The target was the NusA-like transcription termination signal-binding factor from unclassified archaea.

Target sequence: MTNVRIKLDTQTIQNLALFEKVTKASVKDCIEKDDEIIFIIDKKDFGKAIGRNGSNVKKMEQKLRKKVTLLKFDSNPEKFAENLLKPVPVKKASIENNDENQKILNIVIKSSQRAFPSKKVKKTKTLLKKYFPEIQEVIIRV

Starting nanobody (numbered sequentially like the target, not by an antibody scheme): QVQLVESGGGLVQAGGSLRLSCAASGSEGLFENAGWYRQAPGKQRELVAAIDFQNESAYADSVKGRFTLSRDNAKNTVYLQMNSLKPEDTAVYYCNVEGEDSYWGQGTQVTVSS

Computed backbone of the complex, before any changes:
């Protein structure tokens, strides 16, 4: 049996270390994109990560010269989905098994199509599958 | 620890405008999310508008184009500008601020008459 550890690249390690140094918040992960860096923050430290009046976010953006996005992690995938979709409120979230005994996360939001950006849906599904690989599919409906 | 002071409600004729304010004291990084909810008699409390600390916002369909949410981080204050008011906008409006905990204002009455 082989234990496979996913190596973090050097830039990711540096971003994580800088974030923890600046904010003193526990960070779970960092995802770098062309136009932003996303930090996944332990829920207990989310306020500390933001800082007074967003000061820590501004410091990080200055140091990284990129937009910084903070997302609040929760070990409950239903709660994590709620956090990722904010400020759009979630009406209902539930996990069900399909006929093939695969877990499906069903999310009903309280929003119109105009208030429900497709990029946010895609980001939410991607992050849920990343941190909860046991979930086969994420369905987001109105 | 956190106190919310709501203002700006009242009685207004249909087509009129009101501006609601919600000032938060006890200011330690309170603004993960902030916004306004409303509750009409016999109905459930519903989202009107919300904004996160990164200025992403959401509006109820019934108020889009008429209501504008803004925030002043230096004053720890959230504003709701309500234009083109309709009788169906009549409700108690509640400020909500979320951080480590969720805090609610006591509510301010908005009444829109014909």
């Amino acid at each position: 049996m082989t234990n496979v550890r996913i190596k973090l690249d050097t830039q990711t390690i540096q971003n994580l270390a800088l974030f923890e140094k600046v904010t003193k918040a526990s960070v779970k992960d960092c995802i770098e994109k062309d136009d932003e860096i996303i930090f996944i923050i332990d829920k207990k430290d989310f306020g500390k990560a933001i800082g007074r009046n967003g000061s820590n976010v501004k410091k990080m953006e200055q140091k990284l010269r990129k937009k910084v996005t903070l997302l609040k992690f929760d070990s409950n995938p239903e709660k994590f989905a709620e956090n990722l979709l904010k400020p759009v409120p979630v009406k209902k979230a539930s996990i069900e098994n399909n006929d093939e005994n695969q877990k499906i996360l069903n999310i009903v939001i309280k929003s119109s199509q105009r208030a429900f950006p497709s990029k946010k849906v895609k980001k939410t599904k991607t992050l849920l599958k990343k941190y909860f690989p046991e979930i086969q599919e994420v369905i987001i409906r109105v | 620890q956190v106190q919310l002071v709501e203002s700006g409600g009242g009685l207004v004729q249909a087509g009129g405008s009101l501006r609601l304010s919600c000032a938060a004291s006890g200011s330690e990084g309170l603004f993960e999310n902030a916004g306004w909810y409303r509750q009409a008699p016999g109905k459930q409390r519903e989202l009107v508008a919300a904004i996160d600390f990164q200025n992403e916002s959401a509006y109820a369909d019934s108020v889009k184009g008429r209501f504008t949410l803004s925030r002043d981080n230096a004053k720890n204050t959230v504003y709701l500008q309500m234009n083109s008011l309709k009788p169906e906008d009549t409700a108690v409006y509640y400020c909500n601020v979320e951080g480590e905990d969720s805090y609610w204002g006591q509510g301010t009455q908005v009444t829109v008459s014909s």

Every structure and outcome here was a computed view of the interface, and none was a laboratory measurement.

## Mutant 1: Phe53 to Pro

The binder's Phe53, in CDR2, rested against the target's Phe46, Ile50 and Leu70 in the starting design, the first baseline. Replacing it with Pro appeared highly detrimental to predicted binding. The mutant could not be placed reliably on the target. Proline's small ring probably could not cover this hydrophobic patch, and it may also have distorted the loop.

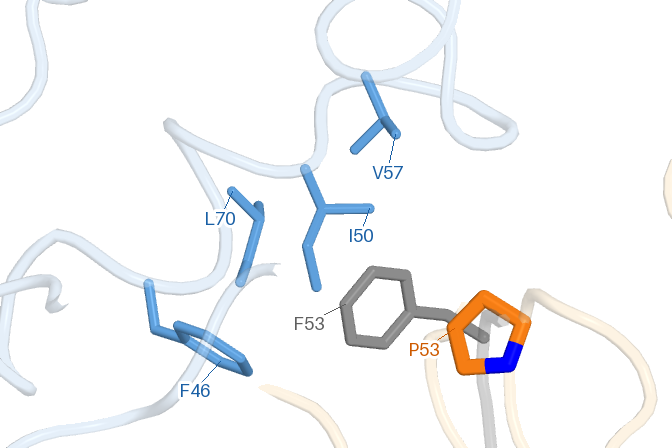
Phe53 to Pro, overlaid on the earlier pose near target Phe46, Ile50, Val57 and Leu70, with the old side chain gray, the new one orange and target residues blue. These views use one predicted model apiece and draw its polar contacts as dashes; only those that persist from model to model count as bonds in the text.

## Mutant 2: Asn33 to Gln

In CDR1, the binder's Asn33 lay against the target's Lys86. Relative to the baseline, Gln made the nanobody a better predicted binder, and this mutant became the baseline.

Gln33 leaned on the target's Pro87 instead. Elsewhere, the binder's Gly29 gained a backbone-to-backbone hydrogen bond with target Asn53, Phe53 reached target Val57, and Asp61 met target Gln113, while Glu98 lost its salt bridge to target Lys86. The extra methylene may have let the whole binder settle more favorably.

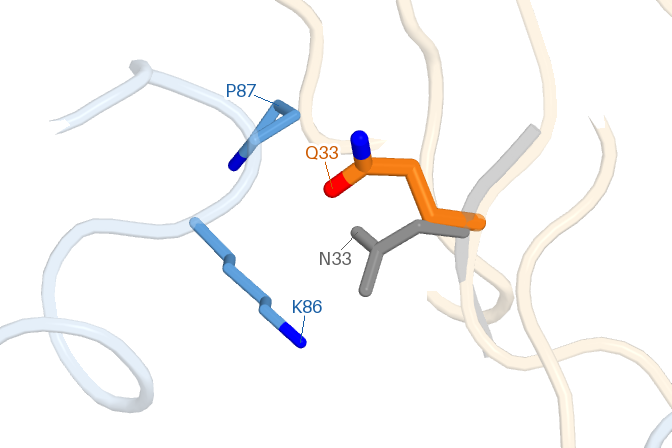
Asn33 to Gln, with target Lys86 and Pro87.

## Mutant 3: Phe53 to Arg

The binder's Phe53, now touching the target's Phe46, Ile50, Val57 and Leu70, was replaced with Arg. Set against the baseline, the mutant's predicted binding was far inferior. No dependable pose emerged. Arginine has ample size, but its charge would be costly to bury among nonpolar side chains.

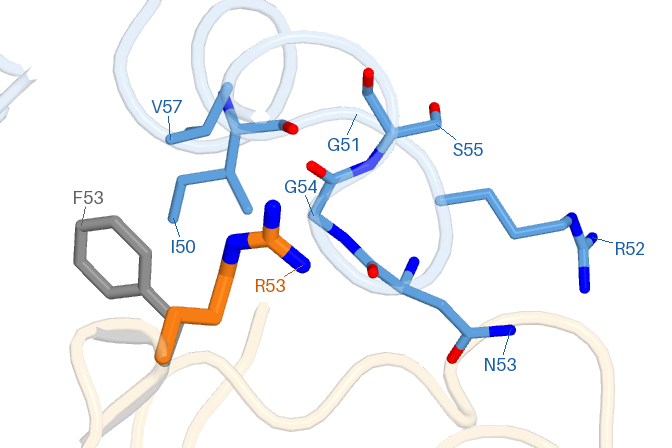
Phe53 to Arg, overlaid on the earlier pose near target Ile50, Gly51, Arg52, Asn53 and Val57.

## Mutant 4: Ser57 to Ile

The binder's Ser57, in CDR2, only grazed the target's Pro87. With Ile there, predicted binding was practically indistinguishable from the baseline, which was kept. Ile57 made the same faint contact, suggesting that the position was too peripheral for added hydrophobic bulk to matter.

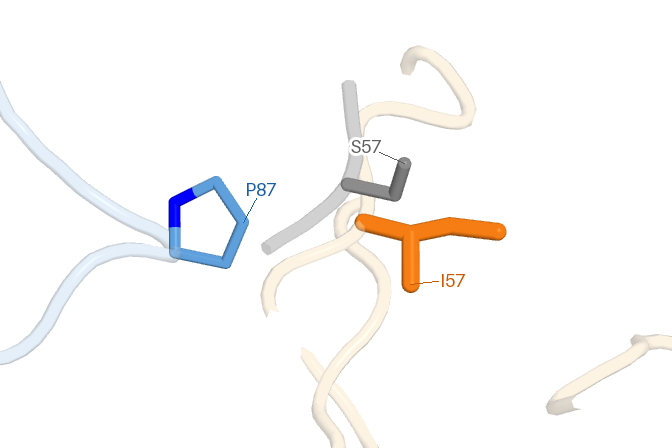
Ser57 to Ile, with target Pro87.

## Mutant 5: Phe53 to Gly

This replacement removed the binder side chain that covered the target's Phe46, Ile50, Val57 and Leu70. It yielded a nanobody expected to grip the target far less firmly than the baseline. Its placement was again uncertain. Pro, Arg and Gly differ widely, so their shared result pointed to loss of the large hydrophobic ring as the likely cause.

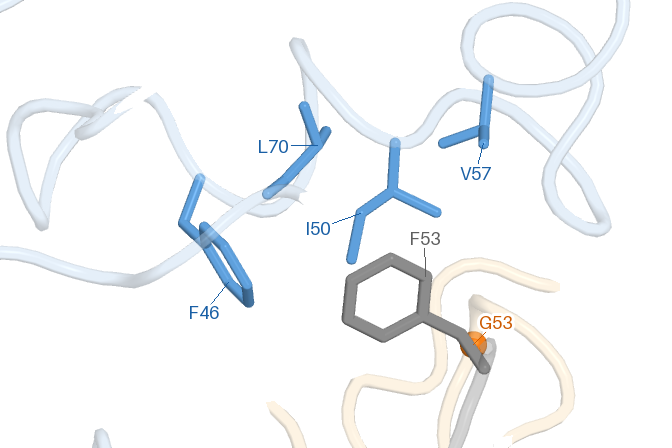
Phe53 to Gly, with target Phe46, Ile50, Val57 and Leu70.

## Mutant 6: Leu30 to Phe

The binder's Leu30, in CDR1, sat against the target's Gly51 and Arg52. Replacing it with Phe appeared inconsequential for predicted binding, and the baseline stood.

Phe30 contacted target Gly47 instead. The binder's Glu32 gained a salt bridge to target Lys86, and Asp61 lost touch with target Gln113. The ring seemed to trade one shallow contact for another.

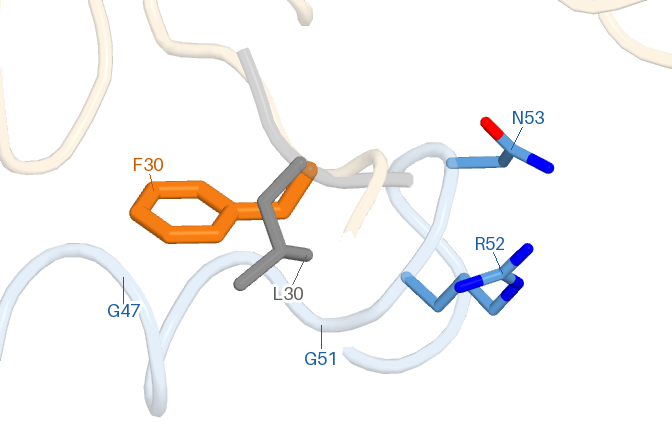
Leu30 to Phe, with target Gly47, Gly51, Arg52 and Asn53.

## Mutant 7: Gly29 to Ala

The backbone of the binder's Gly29, in CDR1, was hydrogen-bonded to that of the target's Asn53. Ala made the nanobody a roughly equivalent binder in the prediction, so it was not adopted. Ala29 had no persistent contact with the target, and the binder's Asp61 again left target Gln113. Neither interaction seemed to contribute much.

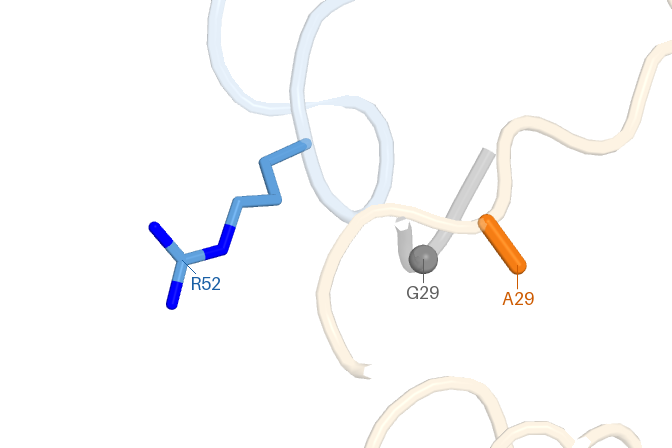
Gly29 to Ala, with target Arg52.

## Mutant 8: Ala50 to Lys

The binder's Ala50, in CDR2, just brushed the target's Pro87 and was replaced with Lys. Compared with the baseline, the mutant's predicted binding was inferior.

Lys50 still only brushed Pro87, while the binder's Glu32 and Gln33 both picked up target Lys86. These contacts did not explain the decline. A long, positively charged side chain may have fitted poorly beside a lysine-bearing target loop.

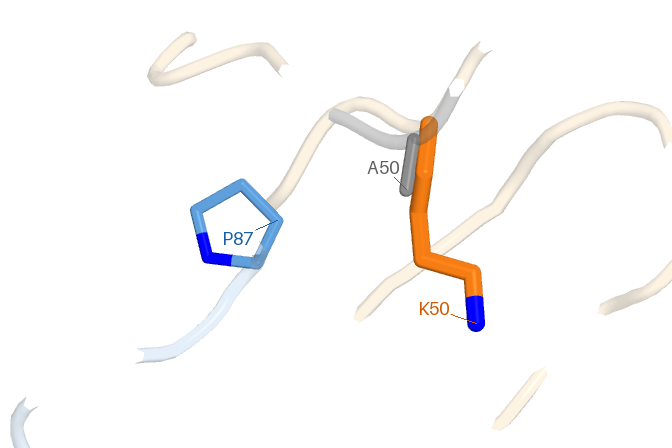
Ala50 to Lys, with target Pro87.

## Mutant 9: Glu32 to Tyr and Asp52 to Tyr

The binder's Glu32, in CDR1, lay against the target's Phe46 and formed a salt bridge with its Lys72. Asp52, in CDR2, lightly touched target Lys86 and Pro87. With both replaced by Tyr, binding was predicted to be much looser than the baseline's.

No reliable complex was obtained. The pair removed two negative charges near target lysines and added two bulky rings, so lost attraction and crowding were both plausible, and neither replacement could be singled out.

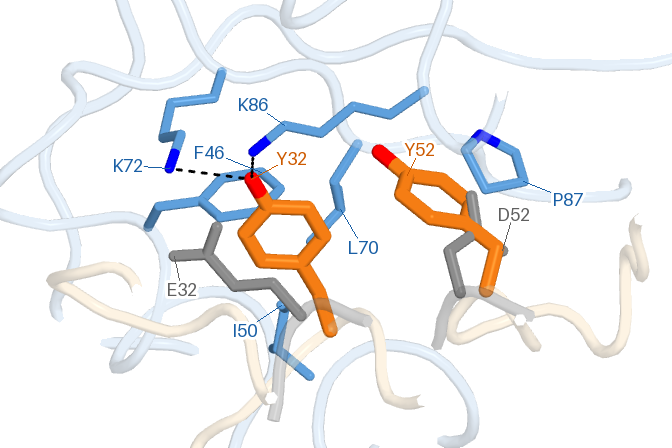
Glu32 to Tyr and Asp52 to Tyr, with target Phe46, Ile50, Leu70, Lys72, Lys86 and Pro87.

## Mutant 10: Leu30 to Met and Ala50 to Leu

The binder's Leu30 contacted the target's Gly51 and Arg52, and Ala50 skimmed its Pro87. Replacing them with Met and Leu, respectively, yielded a nanobody modelled to hold the target much less firmly.

Met30 kept only Gly51, and Leu50 faintly touched Pro87 and Pro89. The binder's Gln33 lost target Pro87 and Asp61 lost target Gln113, although Glu32 gained a salt bridge to target Lys86. Given the earlier Lys50 result, bulk at position 50 may have disturbed the fit, but a contribution from Met30 could not be excluded.

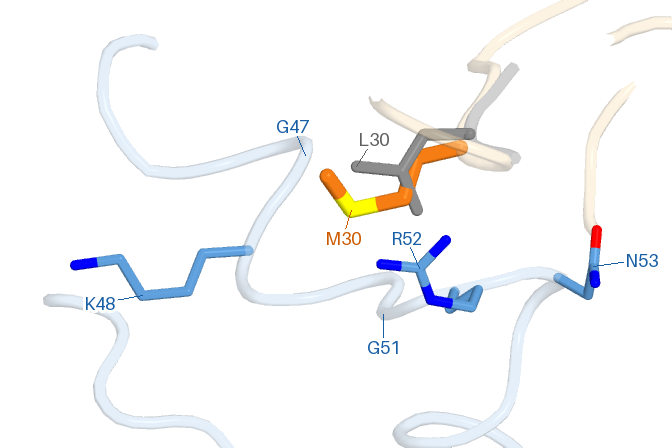
Leu30 to Met, with target Gly47, Lys48, Gly51, Arg52 and Asn53.

## Mutant 11: Glu32 to Met

The binder's Glu32, which touched the target's Phe46 and paired with its Lys72, was replaced on its own with Met. This appeared severely detrimental to predicted binding. The mutant had no well-defined pose. Methionine is of similar length but uncharged, so the salt bridge was probably the important loss, a reading that also fitted the earlier Tyr32 mutant.

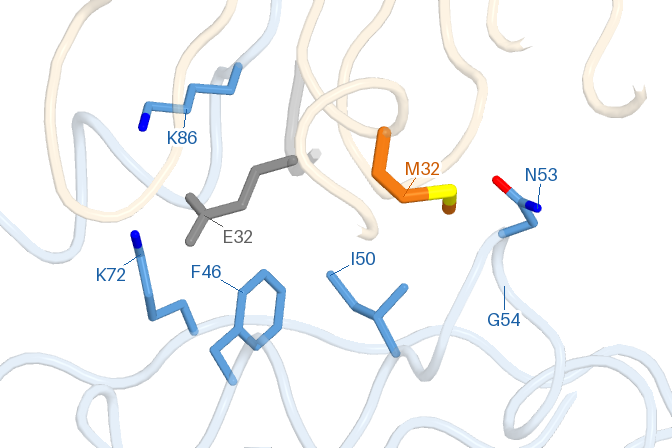
Glu32 to Met, overlaid on the earlier pose near target Phe46, Ile50, Lys72 and Lys86.

## Mutant 12: Asp52 to Thr

The binder's Asp52 made only glancing contact with the target's Lys86 and Pro87. Thr made the nanobody a better predicted binder, and it joined Gln33 in the new baseline.

Thr52 sat properly against Pro87. Its methyl group probably suited the nonpolar proline ring better than a carboxylate that had formed no salt bridge. It was also compact, unlike the Tyr tried here earlier.

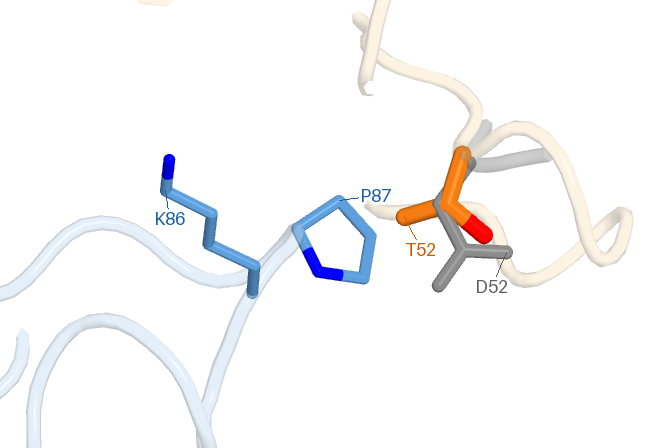
Asp52 to Thr, with target Lys86 and Pro87.

## Mutant 13: Phe31 to Trp and Ser57 to Gln

The binder's Phe31, in CDR1, scarcely reached the target's Ile50, and Ser57 grazed its Pro87. With Trp and Gln in their respective places, predicted binding was superior to the baseline's, and both were carried forward.

Trp31 formed a hydrogen bond with target Asn53, while Gln57 remained at the fringe of Pro87. The binder's Glu32 gained contact with target Ile50, and Leu30 lost target Gly51. The indole NH, a donor that Phe lacks, offered a plausible explanation, but neither replacement was tested alone.

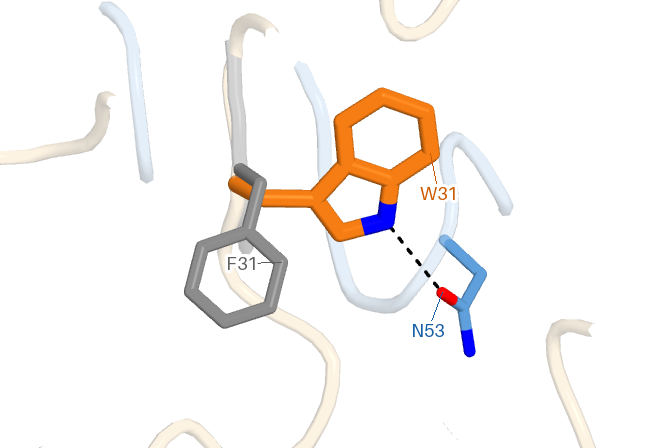
Phe31 to Trp, with target Asn53.

## Mutant 14: Glu56 to Leu

The binder's Glu56, in CDR2, rested on the target's Pro87 and formed a salt bridge with its Lys120. With Leu there, binding was expected to be far looser than the baseline's. Leu56 kept the Pro87 contact but could not pair with Lys120, so the charge appeared to be what mattered.

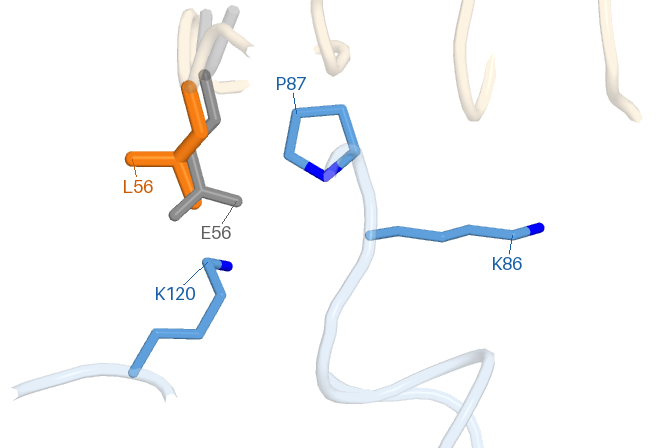
Glu56 to Leu, with target Lys86, Pro87 and Lys120.

## Mutant 15: Thr52 to Asp and Gln54 to Ile

The binder's Thr52 lay against the target's Pro87, and Gln54, also in CDR2, hydrogen-bonded to the backbone of target Leu70. Restoring Asp52 and introducing Ile54 yielded a binder predicted to grip far less firmly.

The complex could not be modelled with confidence. Asp52 had been less favorable than Thr but compatible with a defined pose, so losing the Gln54 side chain's hydrogen bonding may have added to the damage. Ile54 was never tried separately.

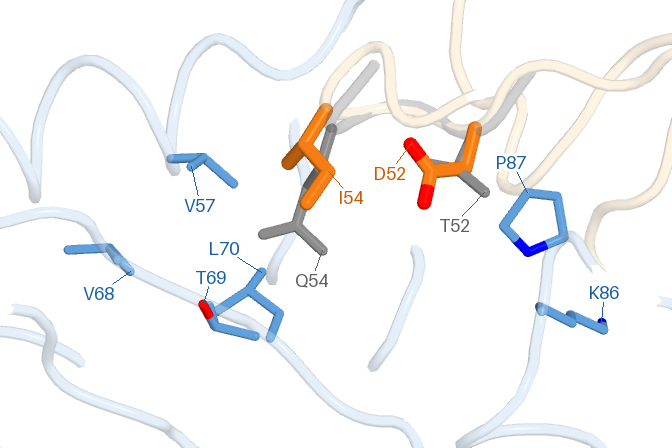
Thr52 to Asp and Gln54 to Ile, with target Val68, Thr69, Leu70, Lys86 and Pro87.

## The resulting design

Mutant 13 was the best design overall, combining Phe31 to Trp, Asn33 to Gln, Asp52 to Thr and Ser57 to Gln. It was predicted to bind far better than the starting nanobody, with a confidently modelled interface.

Final sequence: QVQLVESGGGLVQAGGSLRLSCAASGSEGLWEQAGWYRQAPGKQRELVAAITFQNEQAYADSVKGRFTLSRDNAKNTVYLQMNSLKPEDTAVYYCNVEGEDSYWGQGTQVTVSS

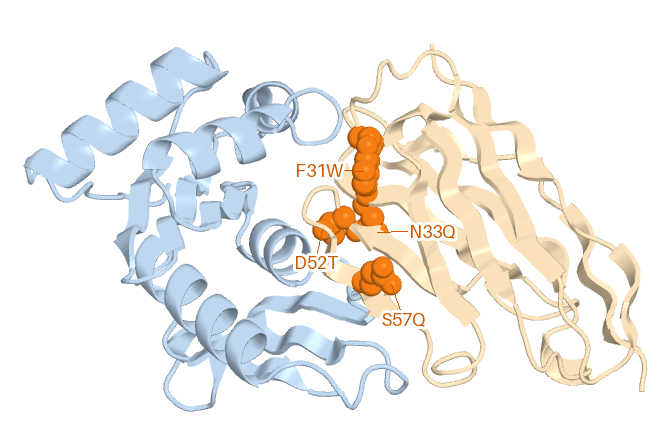
The whole final complex, with the target pale blue, the binder pale orange and the side chains that differ from the start as orange spheres.

## What the predictions favored

The predictions favored a large hydrophobic ring at binder position 53, covering the target's Phe46, Ile50, Val57 and Leu70, together with acidic side chains at binder positions 32 and 56, paired with target Lys72 and Lys120. Against the target's Pro87, they preferred modest, uncharged residues: Gln at 33 and Thr at 52.

Hydrogen-bonding side chains also seemed useful, with Trp31 facing target Asn53 and Gln54 facing the backbone of target Leu70, although that evidence came only from paired replacements. Binder positions 29, 30 and 57 tolerated the single replacements tried, without benefit.

The predictions argued against shrinking or charging the binder's Phe53, exchanging Glu32 or Glu56 for a nonpolar residue and, less certainly, putting a larger side chain in place of Ala50.